The target is pheromone-binding protein Gp-9-like isoform X1 from Wasmannia auropunctata.

Target sequence: MSKTDVQICFNKTNVNLTDLMMMDQLVNDEVQTASINNSALKVSCLFACLLQKKGLMVGTNINVERMKEEMDNKSHLNTKDIAVRNNILDICIDRVKSKTNECDVILKLVLCVIAETKRYHKSIIR

Starting binder sequence: EEFSFAELLRLLLQVARGDDDPKTVKKRLEEKASLAESSSSSSESEWRRFQFFIFLDFIEILIDD

In silico complex, binder last:
Amino acid sequence: MSKTDVQICFNKTNVNLTDLMMMDQLVNDEVQTASINNSALKVSCLFACLLQKKGLMVGTNINVERMKEEMDNKSHLNTKDIAVRNNILDICIDRVKSKTNECDVILKLVLCVIAETKRYHKSIIR
Amino acid sequence: EEFSFAELLRLLLQVARGDDDPKTVKKRLEEKASLAESSSSSSESEWRRFQFFIFLDFIEILIDD
């Protein structure tokens, strides 16, 4: 990813530091507000732009197999956790397939990953 | 905090502002990964670490050359 491509995507989506902090709050909190949702959508548009620059997203379609392959090569997770993450990605990307807006696809994907990681954690902690 | 998604995203913003290049950000992401790997694990924080690594791996493929 070139520096220019990152700059293009940030300028296009108008994402600022406040938006990033609101997105962090979404990841850490279960309660959603209008301001958090607005910022999360802007950050999701940023992610969609960056994925499209990489060719990992075309229109609203995410190449999940290539994304898993690239993440596997860079992963800080052990082999067992990679398999769990890849299963969560399969579930979540399938769940968002019918959306027609790339920003909404990514927002729903992020929310799904958050929920599925919590569900997985609860299933092993008793 | 060491599991902050905002910190990962802020590194991307620094590339956009011209303050850092992608190689420098990649090195900083690796440093954050090392801190997260070595941090103490409780039951409650292990789940957040797993989630953090998913997002970290995602951010890293976005800036990969």

All structures and effects described here are computed predictions of the binding interface, not measurements.

The first variant makes two mutations in binder helix 3, D57E and I61L. Asp57 bonds to target Ser75, His76 and Arg85, and Ile61 rests against Glu70 and Met71. The modelled interaction gets stronger, and this becomes the parent sequence. Glu57 keeps those bonds and adds packing on His76 and Leu77, while Leu61 also reaches Leu56 and Met67. Both probably fill the available space better.

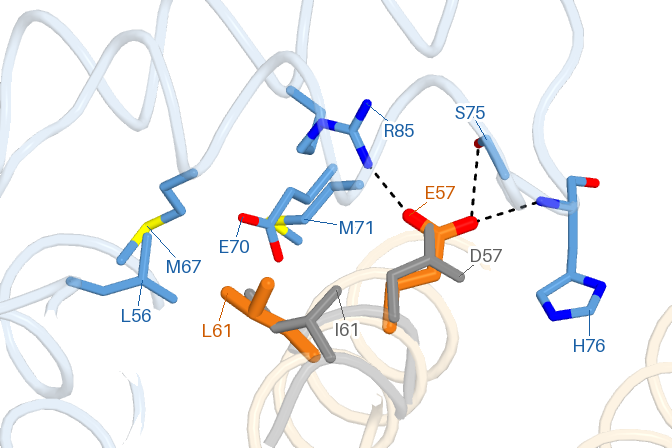
D57E and I61L near target Met67, Ser75 and Arg85, with old side chains gray, new ones orange and target residues blue. Each close-up shows one of several predicted models, with close polar atoms joined by dashes; the description keeps to bonds found in a majority of the models.

I54Q and I59D replace helix 3 residues that lie against target Arg85 and graze Phe47, respectively. The pair is computed to be strongly unfavorable. Gln54 hydrogen-bonds to target Thr117, but binder Gln51 loses that partner, and Asp59 finds no steady contact. Polar groups are probably costly on this greasy face.

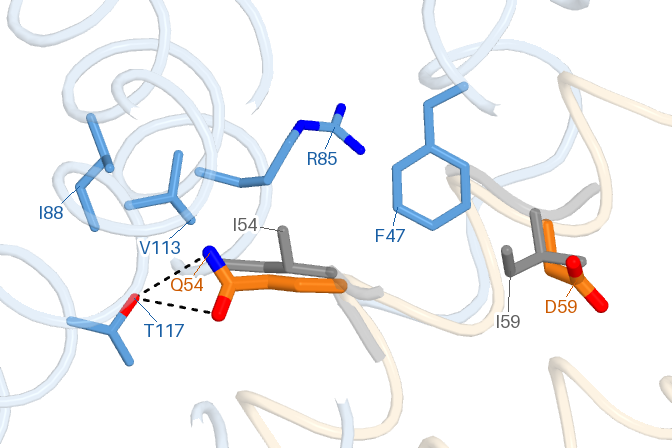
I54Q and I59D with target Phe47, Arg85 and Thr117.

Next come F5W and Q51H. In helix 1, Phe5 packs against target Met23, Val27 and Phe47, while Gln51 hydrogen-bonds to Thr117. The change is predicted to be neutral and is not kept. Trp5 trades Phe47 for Val110 and Ile114, and His51 trades the hydrogen bond for packing on Ile114, so gains may offset losses.

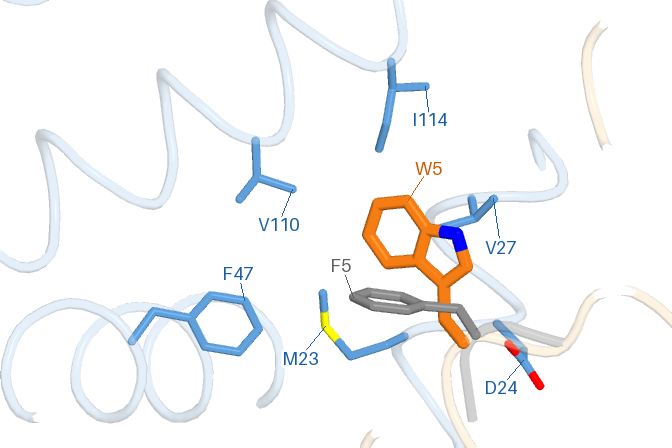
F5W among target Met23, Val27, Phe47 and Ile114.

L9F and L13I alter helix 1, where Leu9 meets target Leu20, Met23 and Phe47, and Leu13 meets Phe10, Leu17 and Leu20. This variant comes out far behind in the prediction. Both replacements keep the same partners, though binder Phe5 and Arg10 lose packing. The contacts do not explain so large a drop.

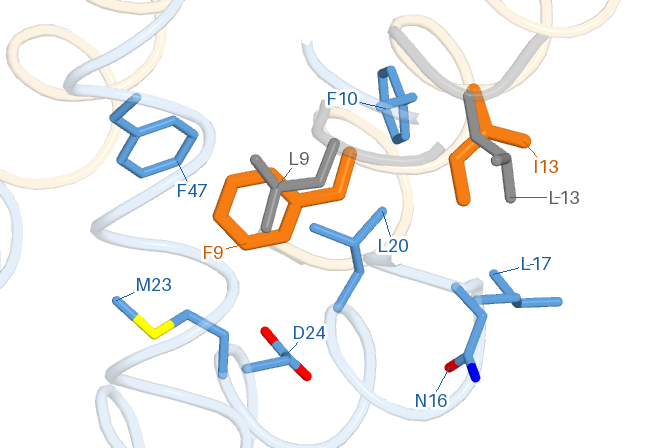
L9F and L13I facing target Phe10, Leu17, Leu20 and Phe47.

V15L, L56H and F58I are tried together. Val15 touches target Lys3 and Val6, Leu56 brushes His76, and Phe58 sits on Phe47 and Leu51. The calculation disfavors the set. Leu15 retains only Val6, His56 remains peripheral, and Ile58 shifts to Met71. Removing the aromatic ring from its hydrophobic patch is a plausible cause.

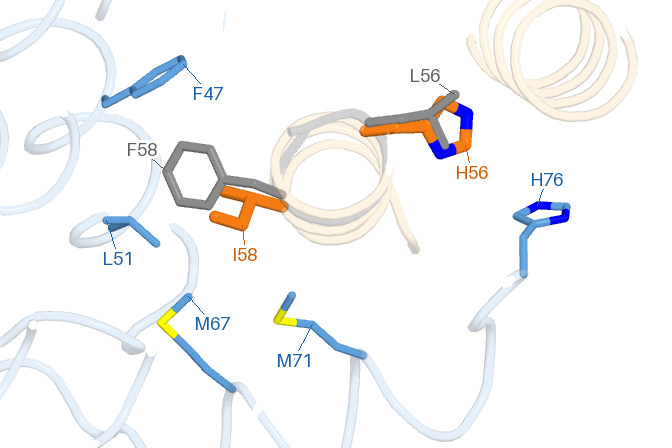
L56H and F58I near target Phe47, Leu51, Met71 and His76.

L13I returns with V15Y, changing the residues over target Phe10, Leu17 and Leu20 and over Lys3 and Val6. The modelled interaction gets weaker. Ile13 lets go of Leu17, Tyr15 of Lys3, and binder Leu12 of Phe10, suggesting that helix 1 seats less well.

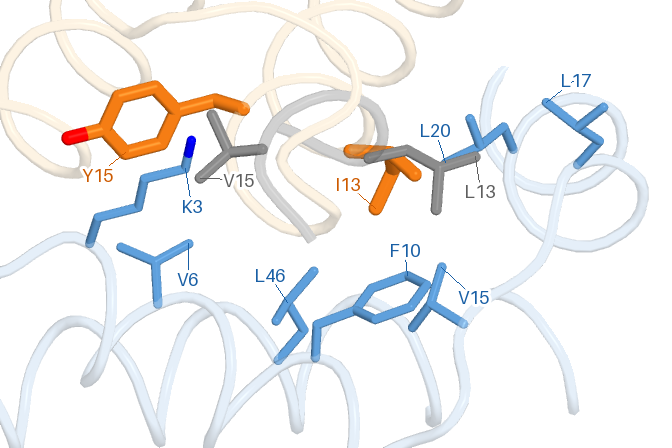
L13I and V15Y with target Lys3, Val6, Phe10 and Leu17.

The next variant carries F50V and D65E. Phe50 in helix 3 lies among target Leu77, Asp81, Val84, Arg85, Ile88, Thr117 and Tyr120, and the terminal Asp65 bonds to the Met1 backbone. The pair is predicted to be deleterious. Val50 only skims Asp81, and Glu65 loses the bond. Valine is probably too small for this pocket.

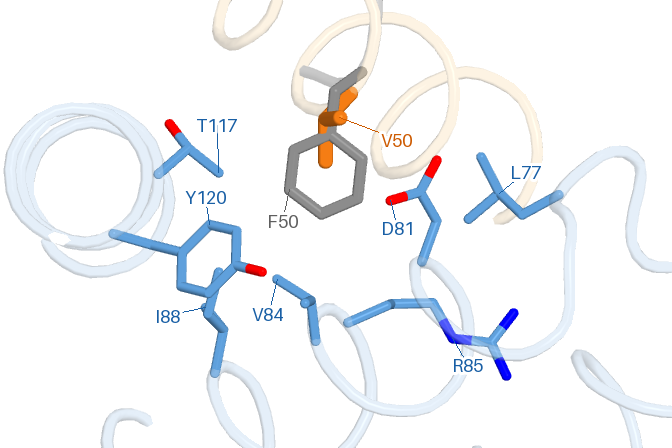
F50V amid target Leu77, Asp81, Val84 and Tyr120.

E60L and L61Y fall late in helix 3, where Glu60 hydrogen-bonds to target His76 and Leu61 contacts Leu56, Met67, Glu70 and Met71. The prediction puts this variant behind. Leu60 has no lasting partner, and Tyr61 gains packing on Lys54 but leaves both methionines. Either the missing polar group or the bulky ring could be responsible.

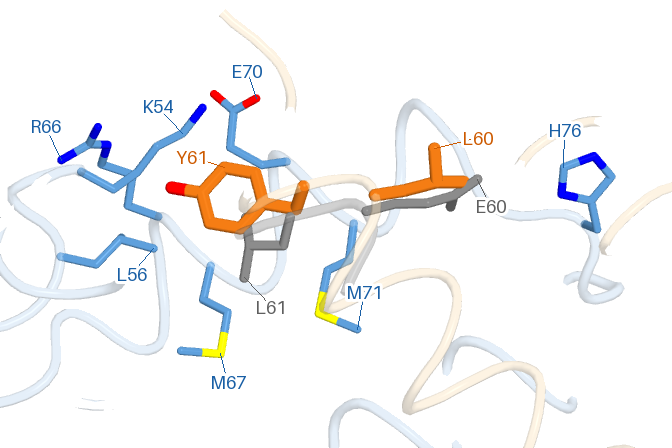
E60L and L61Y near target Lys54, Met67, Met71 and His76.

L13P, F53W and E57Q follow. Leu13 covers target Phe10, Leu17 and Leu20, Phe53 leans on His76 and Leu77, and Glu57 links Ser75, His76 and Arg85. The modelled interaction gets much weaker. Pro13 drops Leu17, Trp53 swings toward Asp81, Ile82 and Arg85, and Gln57 gives up the loop bonds and reduces the Arg85 salt bridge to a hydrogen bond. Proline's tendency to break helices may compound these losses.

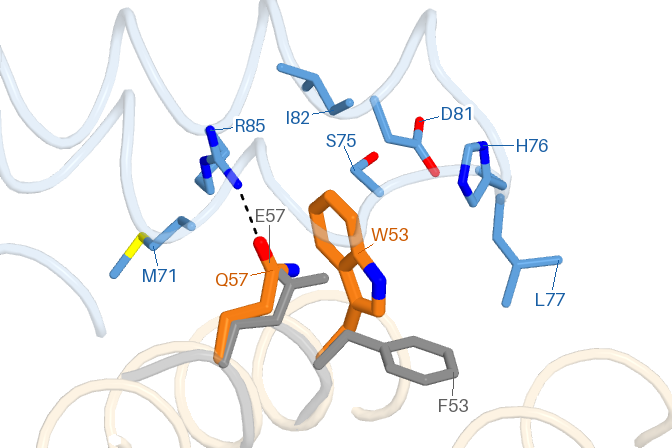
F53W and E57Q with target Ser75, His76, Asp81 and Arg85.

R48N and F50M change a residue in slight contact with target Val27 and Asn28, and the ring in the pocket around Val84. They are computed to be unfavorable. Asn48 bonds to the Thr117 backbone, but Met50 no longer reaches Leu77, Ile88 or Thr117. Like valine, methionine seems to fill this site less well than phenylalanine.

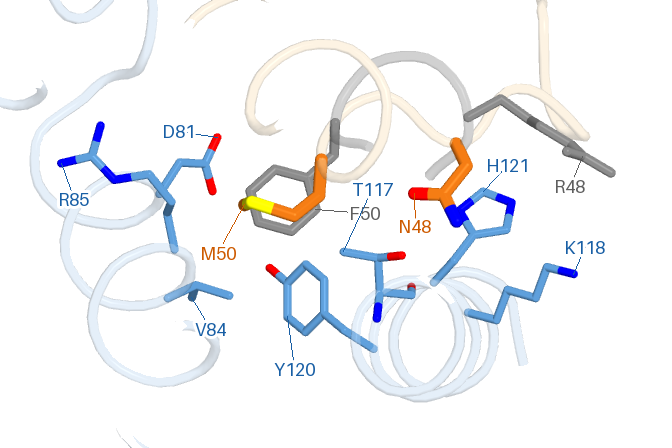
R48N and F50M near target Val84, Thr117 and Tyr120.

W47Y is paired with D64S. Trp47 in helix 3 packs against target Lys118 and His121, and Asp64 in the tail forms a salt bridge with Lys74. The predicted effect is neutral, so the parent sequence stays. Tyr47 adds Thr117 and a hydrogen bond to Asp29, while Ser64 exchanges the salt bridge for a side-chain bond to Lys54. Both positions appear tolerant.

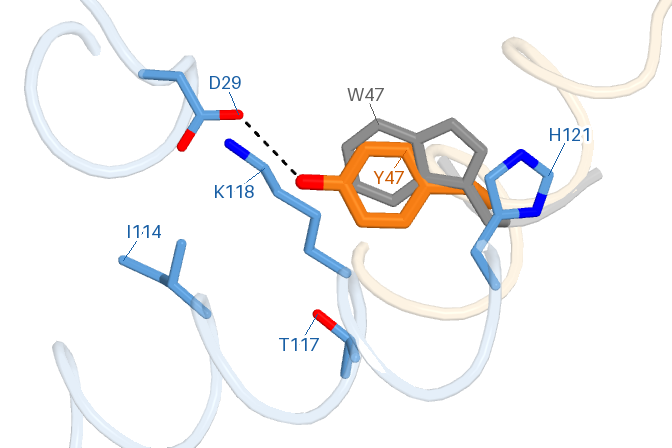
W47Y beside target Asp29, Lys118 and His121.

A6L and W47L replace the helix 1 alanine against target Asp24 and the tryptophan on Lys118 and His121. The calculation favors them, and both enter the parent sequence. Leu6 extends to Leu20 and Met21, while Leu47 keeps the old partners and adds Thr117. Extra hydrophobic burial at position 6 may drive the gain, though it is not tested alone.

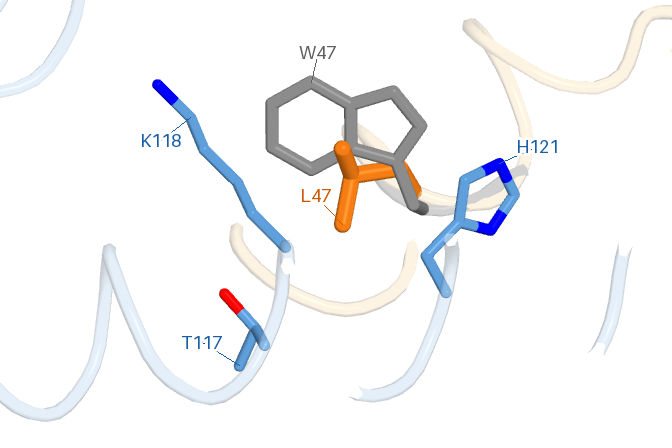
W47L against target Thr117, Lys118 and His121.

S34K, E60R and D64S come next. Ser34 in helix 2 has no steady target contact, Glu60 now only grazes target Lys74 and His76, and Asp64 pairs with Lys74. The set comes out ahead in the prediction and is carried forward. Lys34 stays unengaged, Ser64 again bonds to Lys54, and Arg60 donates hydrogen bonds to the Asn73 and Lys74 backbone. Since D64S appeared earlier in a neutral variant, arginine's long reach is the likeliest explanation.

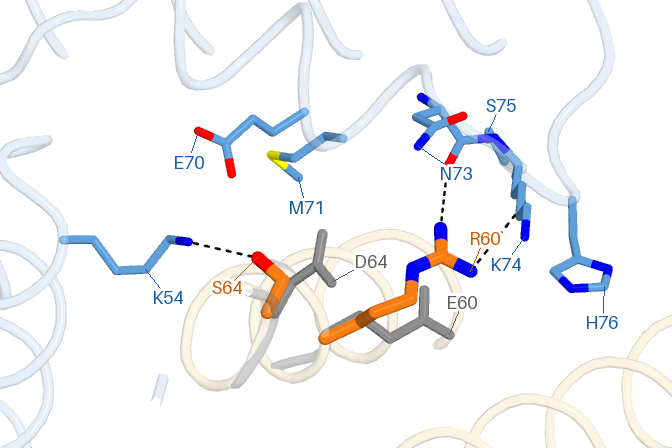
E60R and D64S near target Lys54, Asn73 and Lys74.

R10V, G18Q and E30H span helix 1, the following loop and helix 2. Arg10 lies on target Leu17, Gly18 skims Lys3 and Gln7, and Glu30 hydrogen-bonds to His76. The combination is predicted to be deleterious. Gln18 packs against Gln7, but Val10 and His30 keep only faint contacts, which probably outweighs that addition.

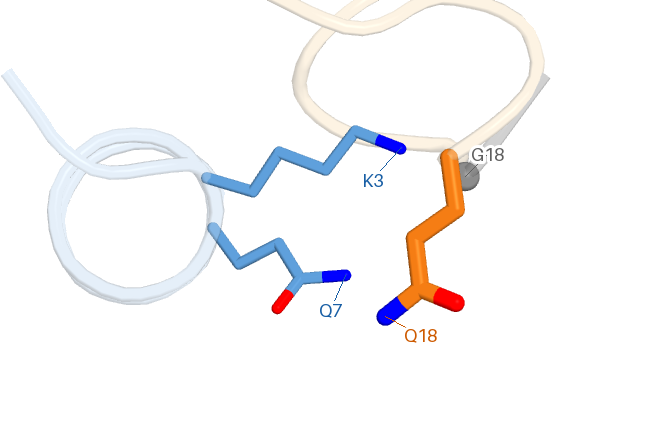
G18Q beside target Lys3 and Gln7.

A33L, E37Q and L62M alter two helix 2 residues touching target His76 and a helix 3 leucine on Phe47, Leu50 and Leu51. The calculation strongly disfavors this variant. Each replacement keeps its partners, with Gln37 now bonding to the His76 backbone, but binder Phe53, Glu57 and Arg60 lose contacts nearby. The larger Leu33 may crowd the target loop, although the cause is uncertain.

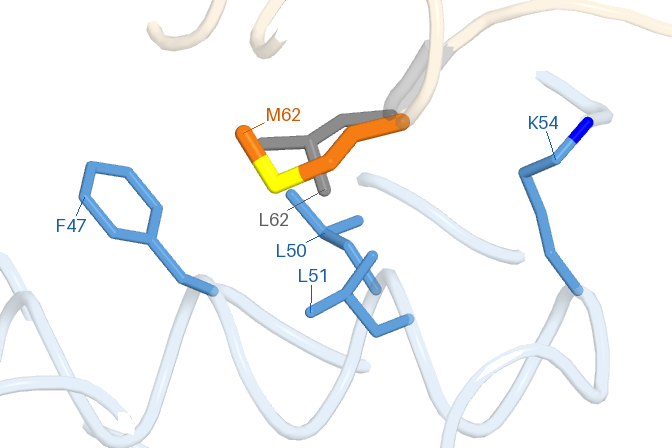
L62M against target Phe47, Leu50 and Leu51.

L12N and L13F change neighboring leucines that share target Phe10, with Leu13 also touching Leu17 and Leu20. The result is computed to be very unfavorable. Asn12 hardly meets Phe10, Phe13 loses Leu17, and binder Val15 lifts off Lys3 and Val6. A polar amide beside a rigid ring probably fits this hydrophobic surface poorly.

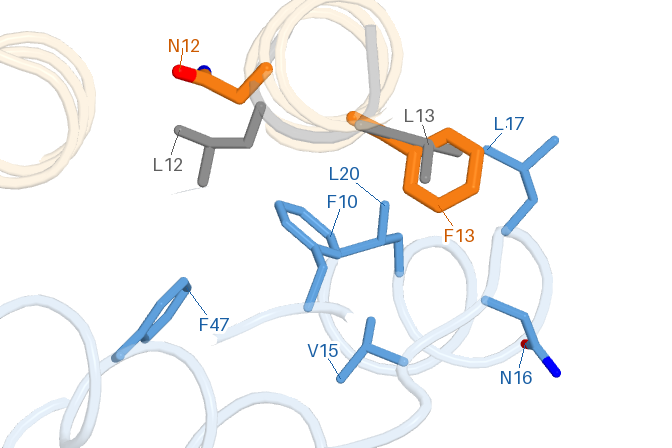
L12N and L13F with target Phe10, Leu17 and Leu20.

L13R, V15I and F55L are then combined. Leu13 contacts target Phe10, Leu17 and Leu20, Val15 contacts Lys3 and Val6, and Phe55 has no steady partner at this stage. The set is predicted to be beneficial and is kept. Arg13 and Ile15 preserve their predecessors' packing, and Leu55 lightly touches Val27 and Ile114. Arginine's flexible stem can plausibly stand in for leucine, but the contacts do not show which mutation helps.

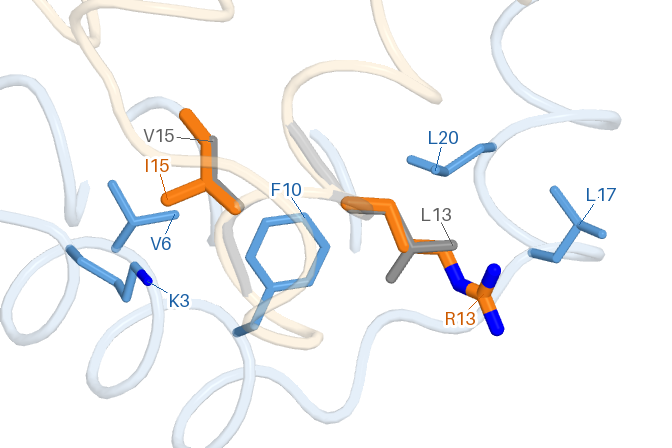
L13R and V15I over target Lys3, Val6, Phe10 and Leu17.

This variant is the best overall, far ahead of the start in the prediction and with a confidently modelled interface. It carries A6L, L13R, V15I, S34K, W47L, F55L, D57E, E60R, I61L and D64S.

Final binder sequence: EEFSFLELLRLLRQIARGDDDPKTVKKRLEEKAKLAESSSSSSESELRRFQFFILLEFIRLLISD

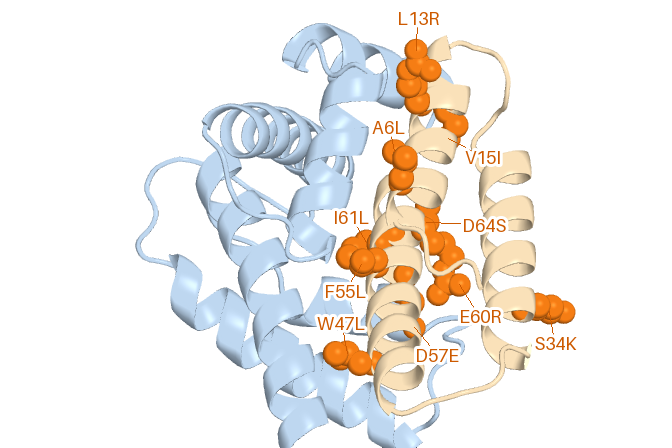
The final complex, with the target pale blue, the binder pale orange and side chains that differ from the start as orange spheres.

The predictions favor a hydrophobic interface carried by binder helices 1 and 3, though mutations came in groups and individual roles are inferred. Helix 1 does best with leucines at 6, 9 and 12 over target Met21, Leu20 and Phe10, leucine or arginine at 13 reaching Leu17, and valine or isoleucine at 15. Helix 3 does best with phenylalanine at 50 in the pocket around target Val84, at 53 on His76 and Leu77, and at 58 on Phe47, plus leucines at 61 and 62 against Met67, Met71 and Leu51.

Polar side chains are favored around the target loop from Asn73 to His76: binder Glu57 bridging Ser75 and Arg85, Arg60 bonding to the backbone, and Glu30 and Glu37 holding His76. Positions 47 and 64 are more forgiving. The calculations argue against polar residues at 12, 54 and 59, smaller ones at 50 and 58, aromatic rings at 9, 15 and 61, and isoleucine, proline or phenylalanine at 13.